# Swapping side chains on a nanobody against a bacterial selenoprotein B

The target is a bacterial selenoprotein B of the glycine/betaine/sarcosine/D-proline reductase family, possibly a single domain of it. The site combines a short strand, neighboring loops and one face of a helix.

Target sequence: MALSRKCVPFTPFDRELAKSSIAIVTAGGVHMKEQEPFNIADELGDLTFRIIPPDVDSKNLMVTHHHYDHSDADHDINVVFPIDVLRDLVEEGFVGGVARKHVGYMGYTMQLKAMYEGTAPEIANEIDRGSRADAVVLTGG

Starting nanobody: QLQLVESGGGLVQAGGSMRLSCAASRNIRIYVMGWHRQAPGKQRELVAKILFDVSSYADSVKGRFTISRDNTKNTVYLQMNSLKVEDTAVYYCAARSIRTGRKYWGQGTQVTVSS

Backbone model:
């Protein structure tokens, strides 16, 4: 199995993936341009996340992050948030669908306990409750 | 919407103690809760913030102030000890949603430290 029932390591079976709805969760500081930017001035990191809709125009996405080189992502957001790639895979029949919610957050934090006990469970809750995702692609920054 | 109501302010002598309370209108588990203050003629400054068990403090109050929360009462506290005249300010409760990054503010409570 791929990761677990939601996060197990993938086995190669095209039929189940072709029926699966996929959500993207990125630690790369991705958000829509109209959403509140992550707080890069707080050296302890930003513990918040942003919900990104499935129909987002990839050109309306941006990165707010100071702890990785995101110059490639600034030119092509798919490097850290592969929404257009996912859409292509759905159109080609390899993936069943694009989930109803996706998530961007800033993965850098010195507040690891708050991340593990708060932010990460709430991201998981948003995906489980509202995205209808069968699997999640996790990306870094 | 999240509503925040501060209480516990007032007049206290230097060296004394005071506890501020901030009651929230809903569950605060997934909010970064904090206290800010603004002295006359000065910019508003962060005093303390807390998410779950993790708190942080401005250097000017470390060792004297403690932020805490009671999730069963949806309430955040600021215990202020060894108060100085320089601590005189309007104190504001703040909350920041971890889901959106939006900030919410209370109306403020006056703390006056007399010498």

Structures here are computed, and each swap's effect is inferred from how a prediction rates the interface, not measured. Numbering is sequential along each chain, without an antibody scheme.

At the start, the nanobody's CDR3 loop pairs its backbone with target F49, CDR1 meets target E122 on the helix, and CDR2 covers target L47, A114 and G118. Each mutant is made from and compared with the best design so far, the parent.

## V32→G + V54→L + R96→H + R99→A

What comes of replacing two valines and two CDR3 arginines? Predicted affinity falls, and the mutant cannot be placed reliably. In the parent, R96 and R99 form salt bridges with target D46 and E126. Losing them may matter, but so may the valine swaps.

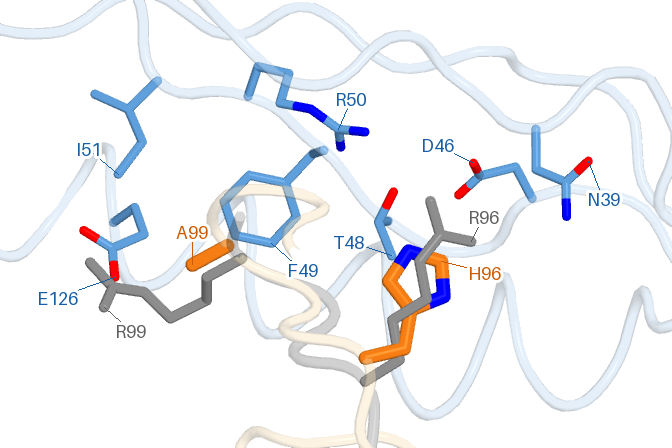
R96→H and R99→A near target D46, F49, R50 and E126, with old side chains gray, new ones orange and target residues blue. Here and below, any dashes link polar atoms that lie close in one sampled model; the text counts only contacts that most of the models share.

## I30→L + K49→S

How about leucine in CDR1 and serine in CDR2? Computed binding goes up, making this the parent. L30 keeps its predecessor's contact with target E122. S49 gives up lysine's salt bridge to target D42 and only grazes Q111, while binder V32 and I98 gain contact with target L47 and F49, respectively. That nonpolar packing may outweigh the lost bridge and some lost CDR2 contact.

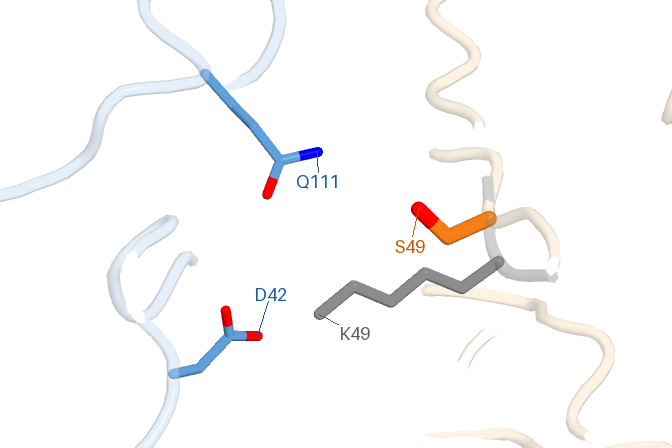
K49→S beside target D42 and Q111.

## I98→V + G101→E

Does CDR3 suit a smaller side chain at 98 and an acid at 101? This mutant ranks lower, with no dependable pose. Valine may fill less of the space I98 occupies against target T48, F49 and E122, while glutamate brings bulk and like charge near target E36.

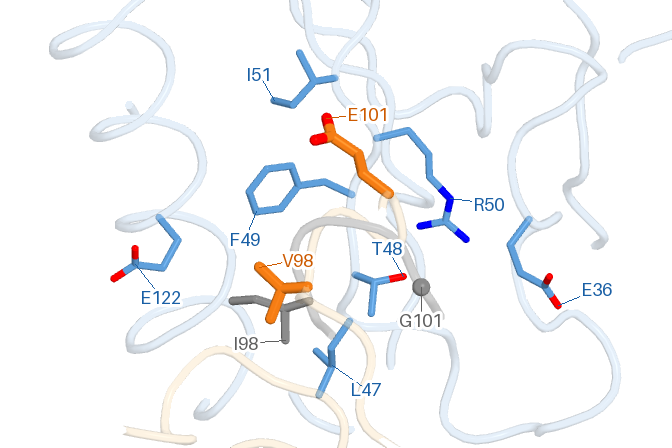
I98→V and G101→E with target E36, T48, F49 and E122.

## V32→I + I98→L

What do two conservative aliphatic swaps do? Predicted affinity rises, and both are carried forward. I32 offers a larger side chain to target L47. L98 loses contact with target T48 but still lies against F49 and E122, keeping the backbone hydrogen bond to F49. A closer fit at either position could explain the gain.

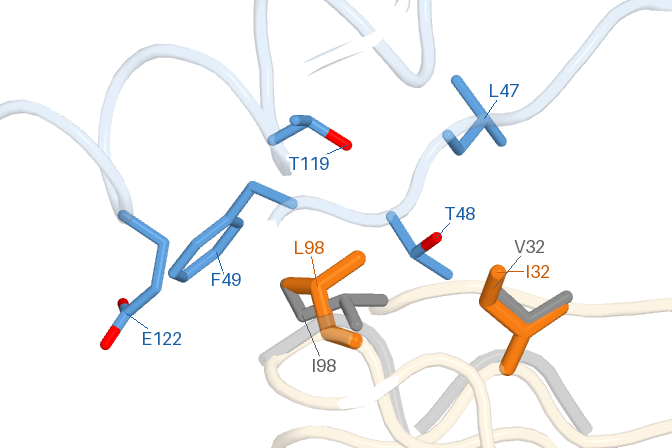
I98→L and V32→I among target L47, T48, F49 and E122.

## S56→G + T100→D

What about glycine in CDR2 and aspartate in CDR3? The pair is expected to hurt. G56 loses a faint touch on target Q111, while D100 retains the backbone hydrogen bond to target R50. These small contact changes do not explain the decline.

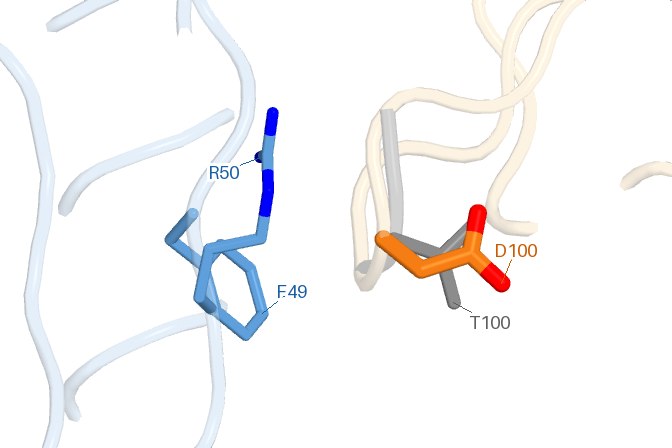
T100→D next to target F49 and R50.

## R99→N + G101→D

And if CDR3 loses a positive charge and gains a negative one? Computed binding goes down sharply, leaving no trustworthy pose. The parent's R99 rests on target F49 and pairs with E126, while its G101 sits near target E36. As with glutamate earlier, an acid at 101 may be repelled, though neither mutant isolates it.

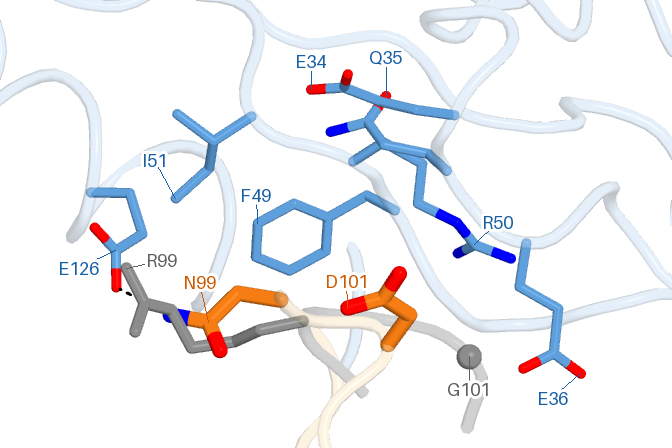
R99→N and G101→D with target E36, F49, R50 and E126.

## T100→S

Does threonine's methyl group matter at this CDR3 position? Predicted affinity is about unchanged, and the parent stays. Both residues make a backbone hydrogen bond to target R50, so the methyl appears to add little.

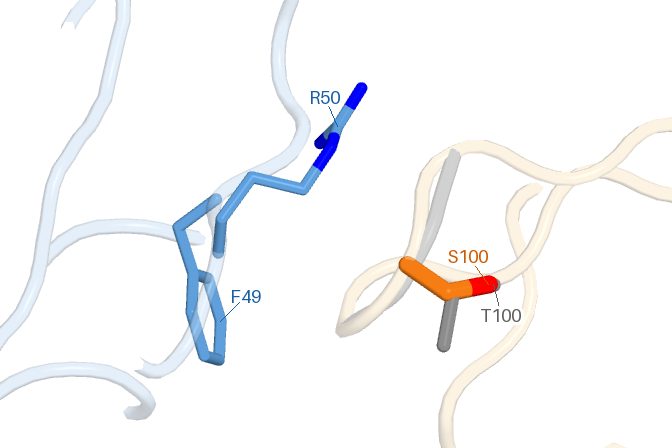
T100→S alongside target F49 and R50.

## L30→T + F52→G + V54→G + L98→I

What happens when two CDR2 side chains vanish, along with swaps at 30 and 98? The mutant ranks about level and is not kept. The glycines only skim the target helix, but binder L51 reaches target A114 and binder D53 gains a backbone hydrogen bond to target E117, despite their like charges. T30 still meets target E122, and I98 regains target T48. Gains and losses may cancel.

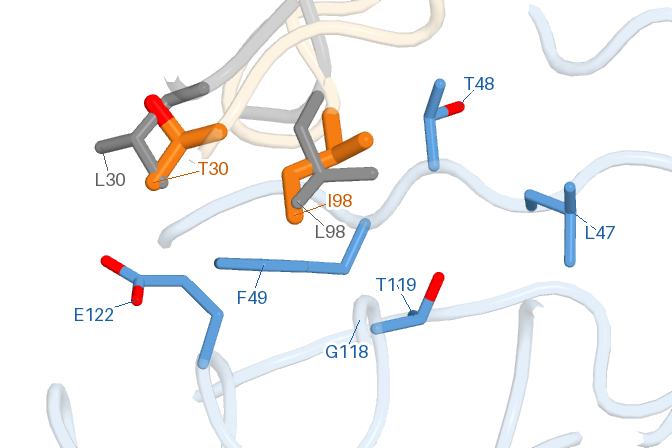
L98→I and L30→T near target T48, F49 and E122.

## F52→I + S56→A + S97→Q + R99→S

How do swaps spread across CDR2 and CDR3 fare? The predicted effect is positive, and all four enter the parent. S99 keeps contact with target F49, shedding both arginine's salt bridge to target E126 and its closeness to positively charged target K101. Relief of that repulsion might contribute. I52, A56 and Q97 touch the target only lightly, and no single swap can take the credit.

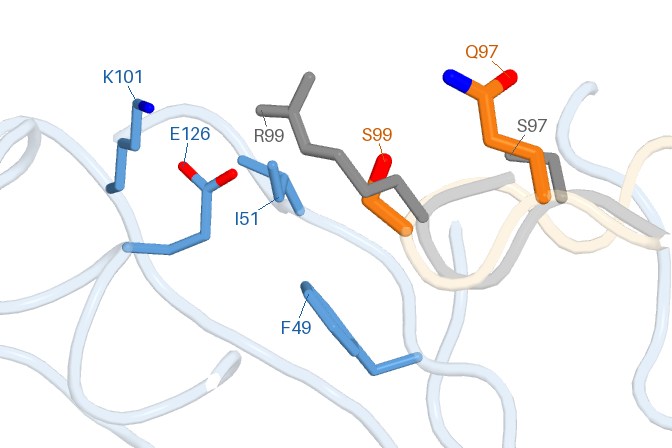
R99→S and S97→Q with target F49, K101 and E126.

## R96→Y + L98→I

What follows from tyrosine at 96 and isoleucine at 98? Predicted affinity drops. R96 forms a salt bridge with target D46 and leans on T48, whereas Y96 finds no lasting partner. I98 keeps leucine's contacts, so the lost bridge is the visible suspect, though either swap could be responsible.

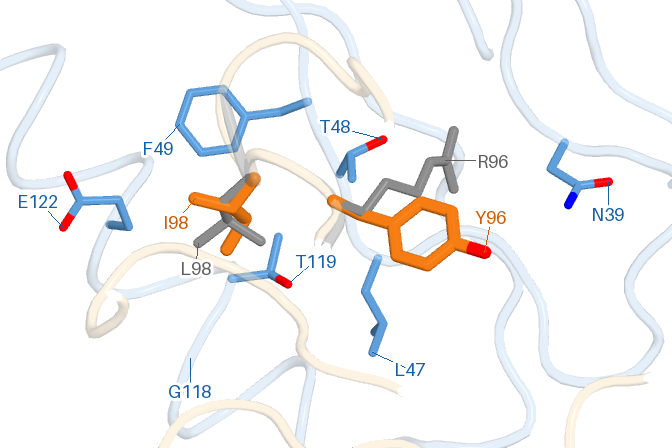
L98→I and R96→Y near target N39, T48, F49 and E122.

## Y31→F + L98→I

What if isoleucine at 98 comes with the loss of a CDR1 hydroxyl? This mutant also ranks lower. Neither residue at 31 touches the target consistently, and position 98 keeps its partners, so the contacts offer no explanation.

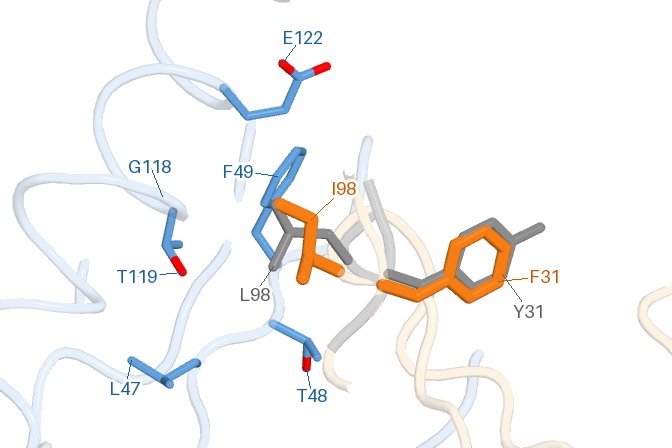
L98→I and Y31→F with target L47, F49 and E122.

## L98→I

What does this swap do alone? Its predicted effect is negative. Both isomers hydrogen-bond to the backbone of target F49 and sit against F49 and E122, but isoleucine branches closer to the backbone and may fit less comfortably. This swap could account for the previous two declines, and it suggests that leucine contributed when it arrived with I32.

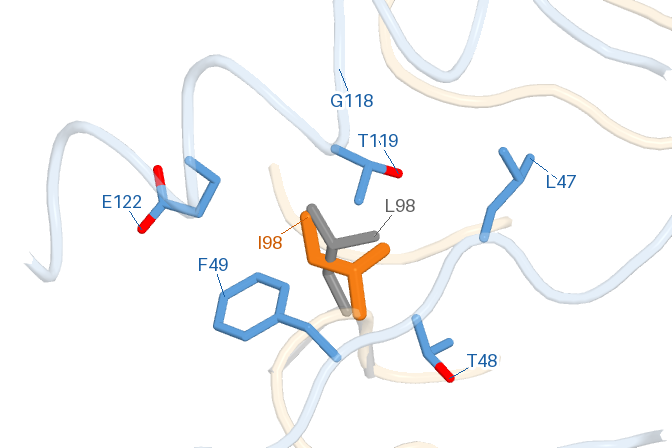
L98→I amid target T48, F49, T119 and E122.

## I52→S + R96→S + Q97→Y + G101→W

How do two serines and two large aromatics work out? Predicted affinity falls steeply, and no convincing pose emerges. S96 cannot reproduce the salt bridge to target D46, and tryptophan may crowd target E36, T48 and R50, which glycine merely brushes. The swaps at 52 and 97 replace light contacts, and their share is unknown.

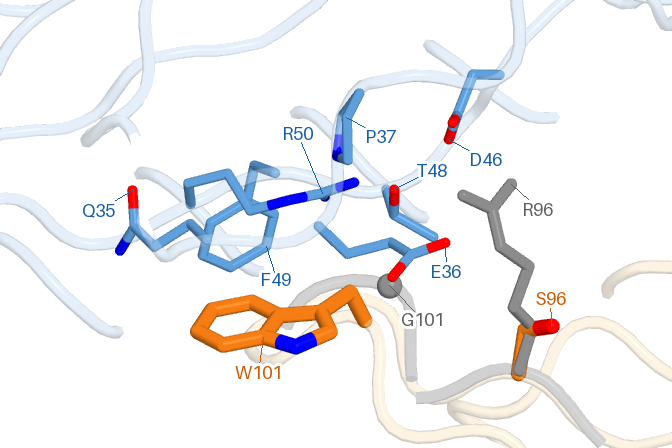
G101→W and R96→S by target E36, D46, T48 and R50.

## V54→D + L98→S

Can polar residues stand in for two aliphatic ones? Computed binding goes far down, despite new hydrogen bonds. D54 bonds to target Q111, K113 and A114, where valine lay against K113, A114 and E117. S98 bonds to target E122 and keeps the backbone link to F49, but loses leucine's packing against both. Polar groups must shed water to make such bonds, so they probably fail to repay the lost nonpolar contact.

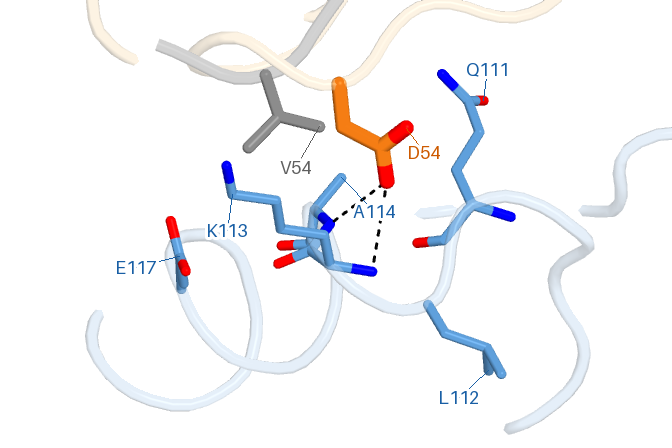
V54→D beside target Q111, K113, A114 and E117.

## L30→I + L98→V

What if both leucines become beta-branched? The mutant ranks much lower. I30 still touches target E122, but V98 trades E122 for T119 while staying on F49, and CDR2 shifts to put binder D53 near like-charged target E117. Valine may be too short at 98, although it is not tested alone.

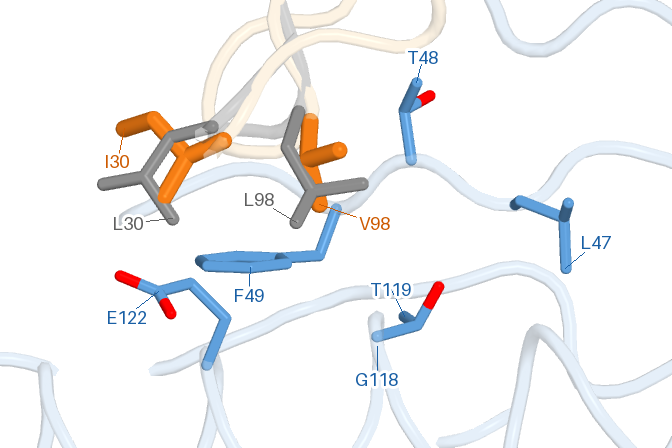
L98→V and L30→I with target F49, T119 and E122.

## L51→S + Q97→S

What do serines at 51 and 97 bring? They are expected to hurt considerably. In CDR2, L51 rests on target G118, whereas S51 only grazes L47 and A114. Position 97 stays in faint contact with target T48, so lost nonpolar cover at 51 is the likelier cause, even though binder I52 moves onto G118.

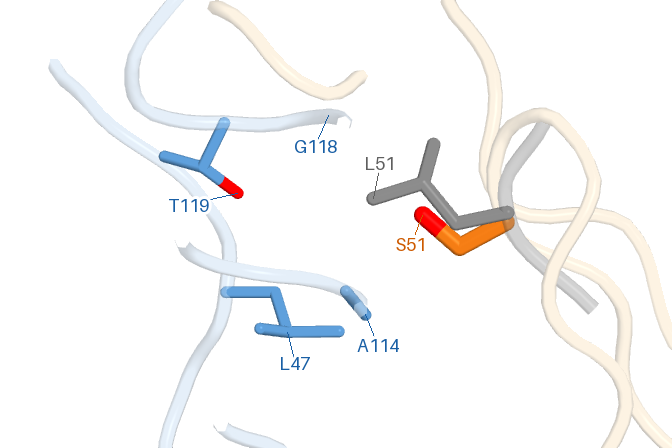
L51→S near target L47, A114 and G118.

## V54→P

How does proline sit in CDR2? Predicted affinity rises, and this mutant becomes the parent. P54 keeps target K113 but gives up valine's contacts with A114 and E117. Its neighbors take over: L51 settles against target L47 and A114, and I52 against E117. Proline's restricted backbone may hold the loop in a shape that suits them.

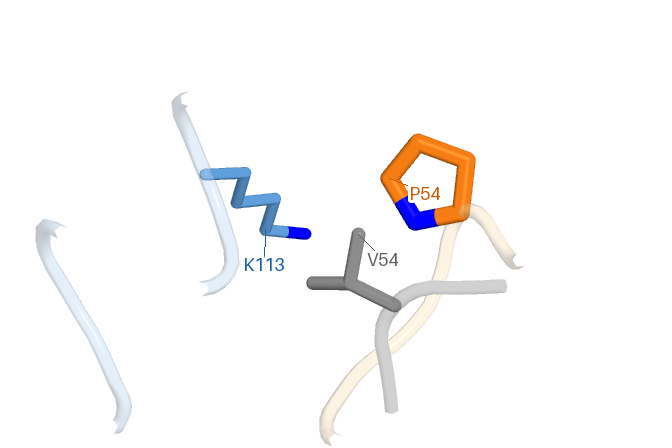
V54→P beside target K113, with the old binder laid onto the new pose.

## S49→G + I52→M + S99→E + K103→V

What about two CDR2 swaps with a more negative CDR3? Computed binding goes down. M52 and E99 keep their respective contacts with target E117 and F49, but V103 loses lysine's salt bridge to target E36. G49 loses a light touch on target Q111, and CDR2 slips off target L47 and K113 while binder S55 gains a hydrogen bond to Q111. Either the bridge or the shift could explain the result.

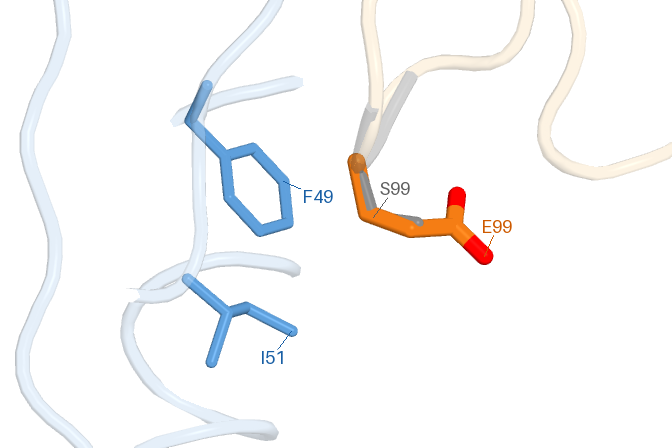
S99→E next to target F49 and I51.

## What the predictions favor

The best design is the V54→P mutant, which also carries I30→L + V32→I + K49→S + F52→I + S56→A + S97→Q + I98→L + R99→S. It ranks far above the start, with a confidently predicted interface.

Final sequence: QLQLVESGGGLVQAGGSMRLSCAASRNIRLYIMGWHRQAPGKQRELVASILIDPSAYADSVKGRFTISRDNTKNTVYLQMNSLKVEDTAVYYCAARQLSTGRKYWGQGTQVTVSS

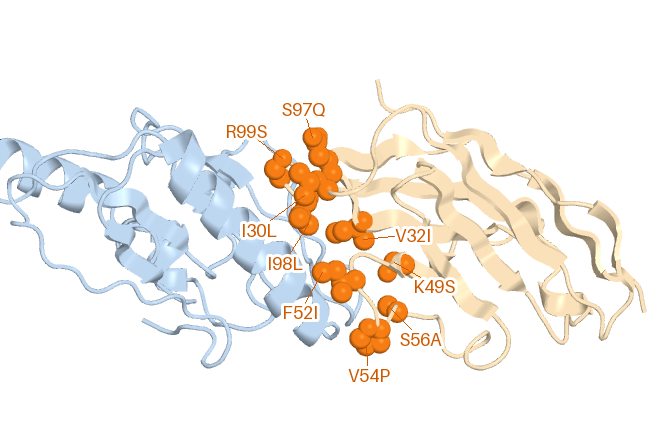
The whole final complex, with the target pale blue, the binder pale orange and side chains that differ from the start as orange spheres.

The predictions favor a CDR3 that makes backbone hydrogen bonds with target F49 and R50 through positions 98 and 100. Leucine is preferred at 98, against target F49 and E122, while serine suffices at 99 and either threonine or serine at 100. Binder R96 and K103, paired with target D46 and E36, look worth keeping, though neither is changed alone.

Beside the strand and along the helix, the favored side chains are nonpolar: L30 on target E122, I32 and L51 around target L47, I52 on target E117, and proline at 54 by target K113.

The predictions argue against isoleucine at 98 and, less directly because other swaps come along, against valine or serine there, serine at 51, and acidic or bulky residues at 101. Extra hydrogen bonds do not appear to make up for lost nonpolar packing at this site.